# Recognition of an alpha/beta hydrolase surface by a helical minibinder

The site on this alphaproteobacterial alpha/beta hydrolase posed a problem of mixed chemistry. Leucine and tryptophan lay among glutamines and charged residues, so a binder had to cover nonpolar surface while leaving nearby polar groups either paired or in water. The structures and all effects on binding described here were computed, and are plausible estimates rather than measurements.

Target sequence: MIRTLLLPGLDGSPAPHWQHWWAQTDPHSATVEQASWARPCPDQWLTEIAGALLRHPGAVLVGHSLGAIAAVKLLLQWPQLKVGGALLVAPAEPSRDPRTAIFGKIPEAPLPVPTIVVASRTDRWMEYERARELARVWRASFVDLGDAGHINIAAGYGPWPQGRLLRALLPDAVAEPATPRLPRRPGPAPAPRAWLERPAL

Starting sequence of the 83-residue binder: MRLREKLEEAVRADNAPGIELEYARIGREYLDRIIELYAEDTPESKEKVQALADEMKEVVAGNKRARRRIKRMIEIGEYIVAR

The binder faced the site with helices 2 and 4. Each variant was made by substitution in the best binder so far, called the template, and was compared with it.

## 1. D32E and E36R

The D32E/E36R variant was predicted to bind less avidly than the template and was set aside. Binder D32 had hydrogen-bonded to target Q77 and W78, whereas the longer glutamate kept the Q77 bond and merely rested against W78. Position 36 lost its marginal contact with target Q80. The missing hydrogen bond was a plausible cause, although the substitutions were not separated.

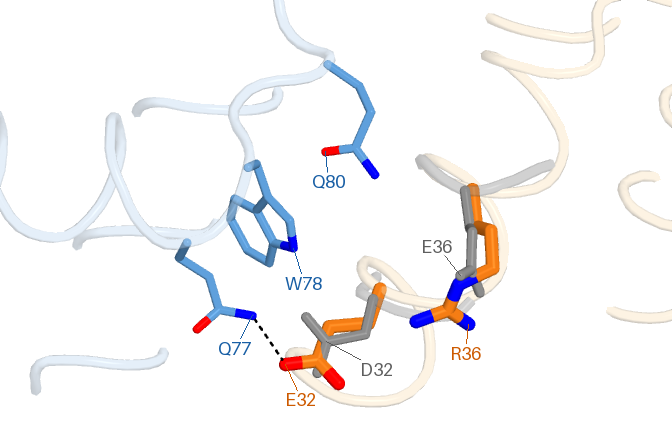
D32E and E36R are shown with target Q77, W78 and Q80, old side chains in gray, new ones in orange and target residues in blue. Each close-up shows one of several predicted models, with close polar atoms joined by dashes; a bond that most other predictions lack is treated as absent in the text.

## 2. R12A and I35L

With R12A and I35L, affinity was expected to stay about level. Binder position 12 made no lasting contact in either form. L35 kept target W78 and Q80 and exchanged L81 for L54, while binder L21 and A24 lost their packing against target C41 and Q44. The leucine seemed tolerated, but neither substitution was kept.

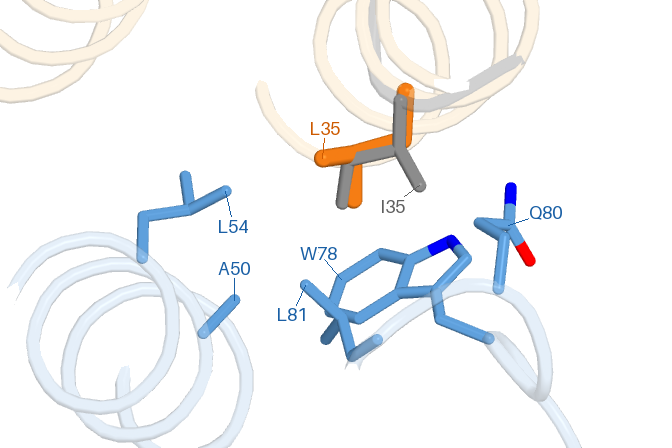
I35L is shown with target A50, L54, W78, Q80 and L81.

## 3. Y79F

With Y79F in place, the target was modelled as engaged about as well as by the template, which was retained. In a shifted pose, phenylalanine still lay against target L54 and R55, but lacked the tyrosine's hydrogen bond to T179 and its packing with P180 and L182. Those contacts therefore appeared dispensable.

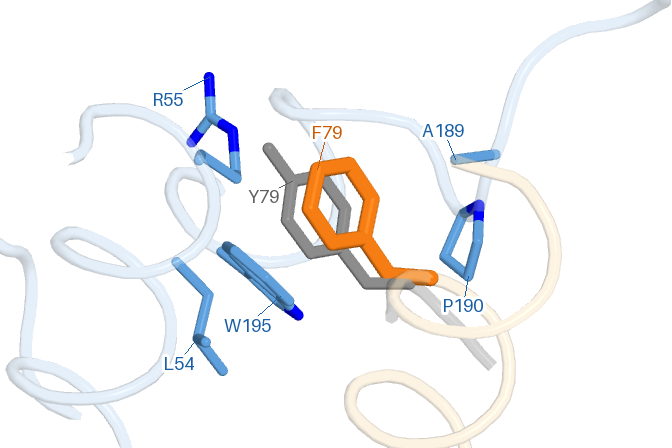
Y79F is shown with target L54, R55, A189, P190 and W195, the old binder laid onto the new pose.

## 4. D32V and Y79E

A binder carrying D32V and Y79E was predicted to underperform the template severely and was dropped. It could not be placed reliably on the target. Valine could not form the hydrogen bonds of binder D32, and glutamate put a charge where a ring had covered target L54. Either change might have been responsible.

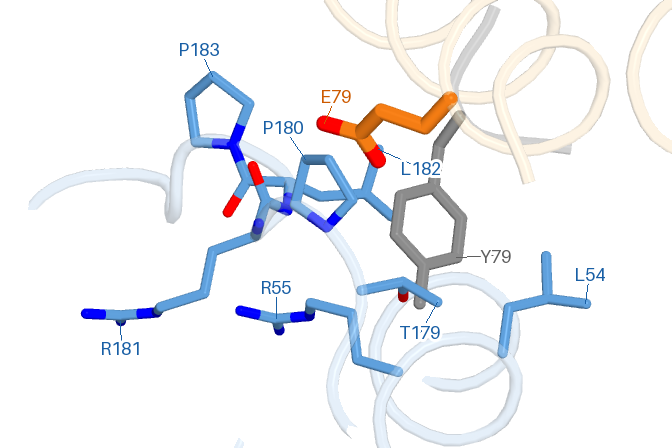
Y79E is shown on the earlier design's pose with target L54, R55 and T179 through P183.

## 5. Y38I

The Y38I variant was expected to bind far less avidly than the template, so tyrosine stayed. Binder Y38 had rested against target L54, and with isoleucine no dependable binding geometry emerged. Hydrophobicity alone seemed insufficient: the shorter, beta-branched side chain presumably lacked the ring's reach and flat face.

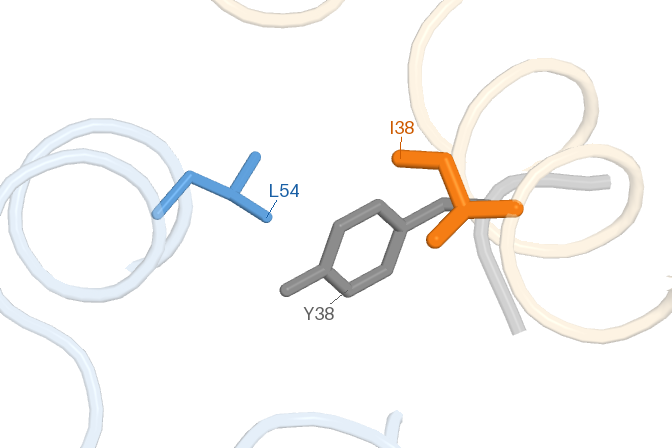
Y38I is shown with target L54.

## 6. I35L and Y79H

On introduction of I35L and Y79H, predicted affinity increased, and this variant became the template. Binder L35 kept the isoleucine's partners, target W78, Q80 and L81, and added L54 and a backbone hydrogen bond to Q80. Binder H79 gave up target T179, P180 and L182, but stayed against L54 and R55 and hydrogen-bonded to the L54 backbone. Since I35L had brought no gain in variant 2, the histidine or the pairing probably mattered.

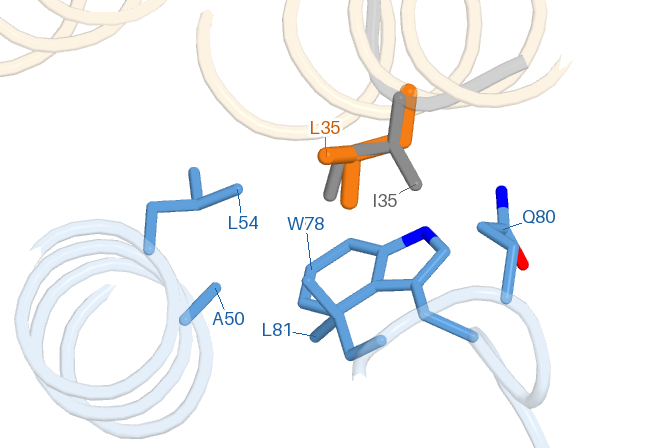
I35L is shown among target A50, L54, W78, Q80 and L81.

## 7. L21I and R28L

With L21I and R28L in place, computed engagement was far worse than the template's, and neither was kept. The binding mode became uncertain. Binder L21 had only grazed target C41 and I102, whereas R28 had formed a salt bridge with D43, hydrogen-bonded to Q77 and lain against W78. Leucine could supply neither polar interaction, making R28L the likelier, though unproven, cause.

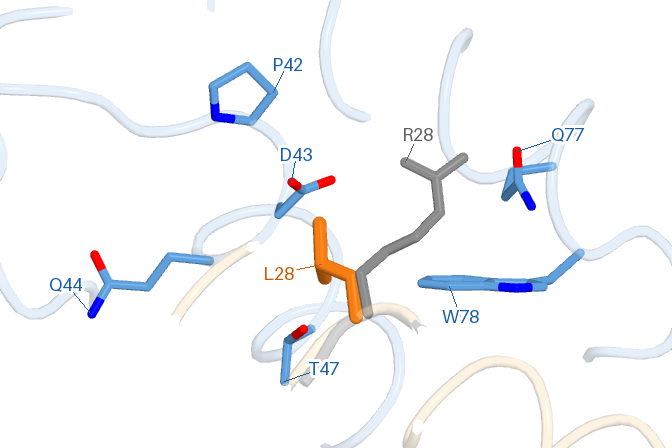
R28L is shown on the earlier design's pose with target P42, D43, Q44, T47, Q77 and W78.

## 8. R25F and I76Y

A binder including R25F and I76Y was expected to fall far short of the template and was discarded. No trustworthy arrangement of the complex emerged. Binder R25 had brushed target D43, and I76 had sat over target G51. Glycine lets a helix approach closely, so tyrosine may have been too bulky there, although losing the charge near D43 could also have contributed.

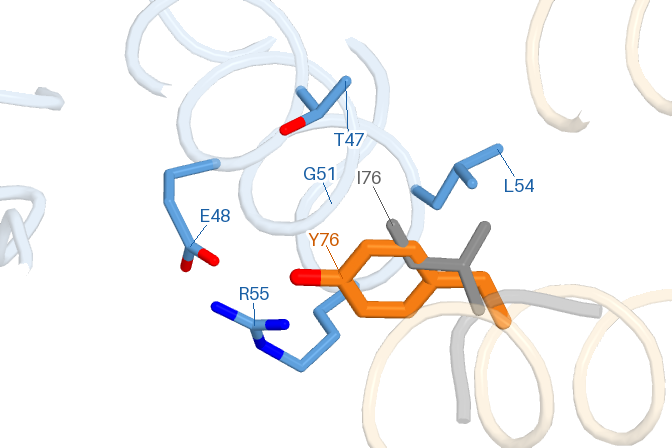
I76Y is shown with target T47, E48, G51, L54 and R55.

## 9. R83F

The R83F variant was predicted to bind much less avidly than the template and went no further. The binder's terminal arginine had only skimmed target L54 and P57, and phenylalanine found no stable partner. These contacts did not explain so large an effect.

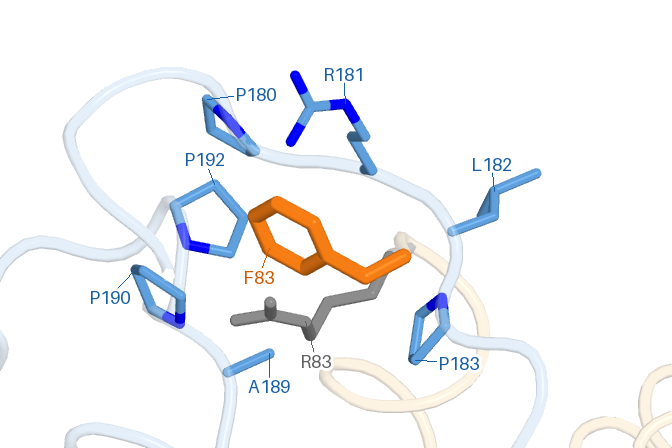
R83F is shown with target P180 through P183, A189, P190 and P192, the old binder laid onto the new pose.

## 10. R2T

After R2T, computed affinity stayed about the same, and the template was unchanged. Position 2 lay in the binder's opening loop, where neither arginine nor threonine made sustained contact with the target, consistent with a position outside the interface.

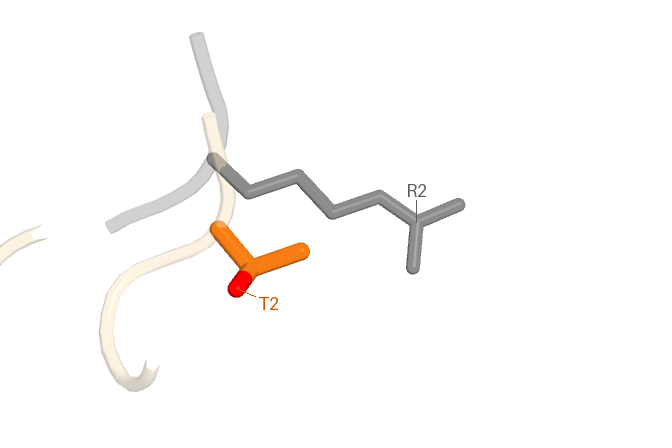
R2T is shown with no target residue close enough to be drawn.

## 11. R25N and Y38V

With R25N and Y38V in place, the target was modelled as far more poorly engaged, and the template stood. The variant had no well-defined placement. Binder R25 had made only glancing contact with target D43, while Y38 had covered target L54. The outcome echoed Y38I, again suggesting that a short branched side chain could not replace the ring, though R25N may have shared the blame.

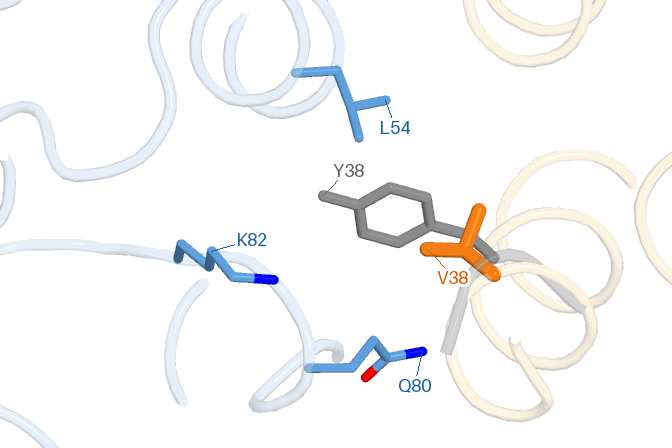
Y38V is shown on the earlier design's pose with target L54, Q80 and K82.

## 12. R25K and D32E

A binder bearing R25K and D32E was predicted to trail the template by a wide margin and was not retained. Lysine preserved the faint contact with target D43. Glutamate, as in variant 1, bonded to target Q77 but no longer to W78, and binder L35 and A39 lost their hold on target Q80. Both charges were conserved, so side-chain geometry presumably mattered, most plausibly at position 32.

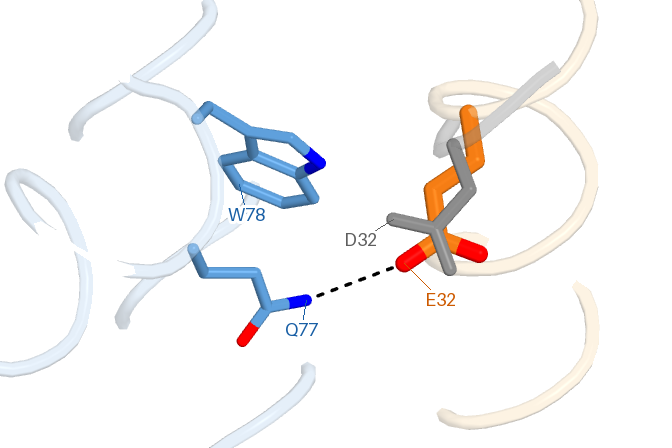
D32E is shown with target Q77 and W78.

## 13. E36V

The E36V variant was expected to bind more avidly than the template and replaced it. Both side chains at this helix 2 position scarcely reached target Q80. Elsewhere, binder L35 lost its backbone bond to Q80, and M73 its packing against target T47. The contacts thus left the gain unexplained, although removing a charge beside the interface might have eased burial.

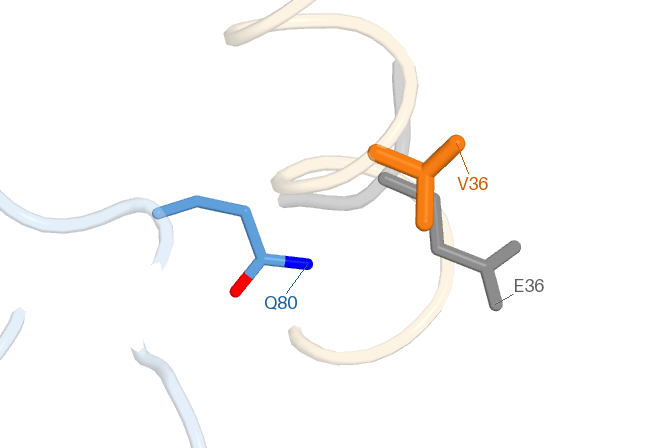
E36V is shown with target Q80.

## 14. L35V and R72T

With L35V and R72T, predicted affinity held roughly steady, and neither was adopted. The smaller valine kept target W78 and Q80 but lost L54 and L81. Threonine traded the salt bridge with target E48 for a hydrogen bond, met T47 and removed a positive charge near R55. Binder M73 and I76 also gained packing against target T47 and L54, respectively. Gains and losses may have cancelled.

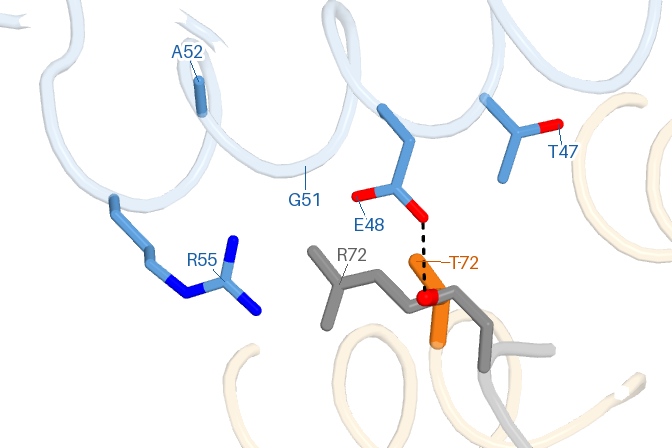
R72T is shown with target T47, E48, G51, A52 and R55.

## 15. L31N and D32M

With L31N and D32M in place, modelled engagement was far worse than the template's, and both were dropped. Binder L31 had nestled against target T47 and W78, but asparagine made no persistent contact. Methionine lay against target W78 and L81 without the aspartate's hydrogen bonds, and the binder sat differently. Reversing the nonpolar and polar character of these neighbors probably spoiled their fit around W78.

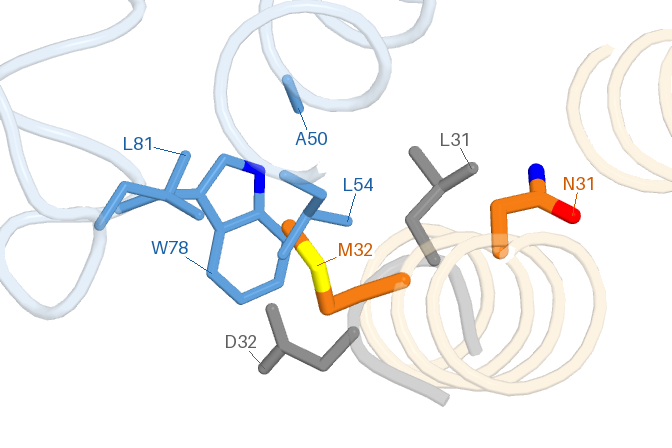
L31N and D32M are shown with target A50, L54, W78 and L81, the old binder laid onto the new pose.

## 16. R2T and M73T

A binder including R2T and M73T was predicted to outbind the template, and both were kept. Position 2 still had no steady partner. On helix 4, T73 lightly touched target T47, which M73 had no longer held. Binder L21 and R72 gained packing against target I102 and T47, respectively, while L35 lost target L54 and Q80. Since R2T alone had been neutral, M73T was the likelier contributor, perhaps because a smaller side chain let the helices resettle.

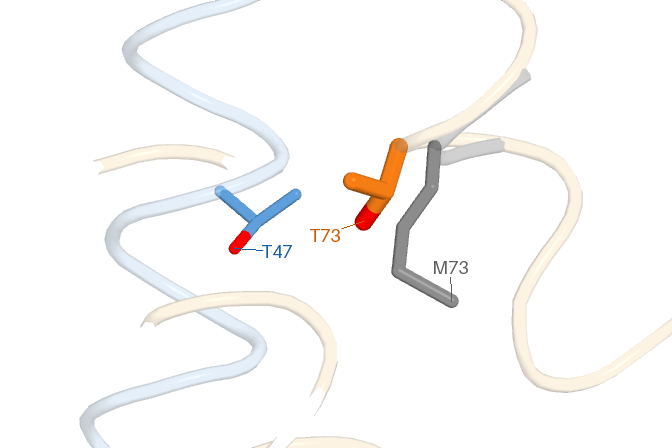
M73T is shown with target T47.

## What the target favored

The best design was variant 16, which carried R2T, I35L, E36V, M73T and Y79H. It was predicted to bind far better than the start, through a confidently modelled interface.

Final sequence: MTLREKLEEAVRADNAPGIELEYARIGREYLDRILVLYAEDTPESKEKVQALADEMKEVVAGNKRARRRIKRTIEIGEHIVAR

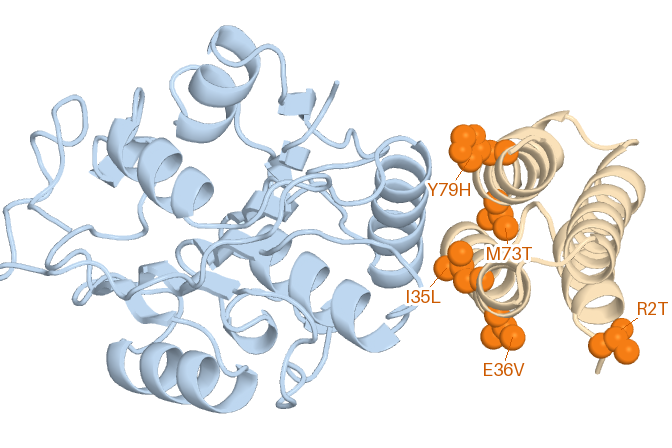
The final complex is shown with the target pale blue, the binder pale orange and side chains differing from the start as orange spheres.

On binder helix 2, the predictions favored surrounding target W78 with mixed chemistry: arginine at 28, also paired with target D43; nonpolar residues at 31 and 35; and a short aspartate at 32, hydrogen-bonded to target Q77 and W78. Position 35 tolerated several aliphatic shapes, and valine was preferred to glutamate at 36. Earlier in the helix, binder E20 formed a salt bridge with target R39, and L21 met target C41 and I102.

Target L54 was covered by binder Y38, I80 and a ring at 79, where histidine also bonded to the target backbone. Binder I76 lay over target G51, and the favored design had a polar partner for target E48 at 72 and a small threonine at 73.

The predictions argued against short branched residues at binder position 38 and phenylalanine at 83. With less certainty, because the substitutions came in pairs, they also disfavored removing the charge at 28, making 31 polar, lengthening or removing the acid at 32, enlarging 76 and placing an acid at 79.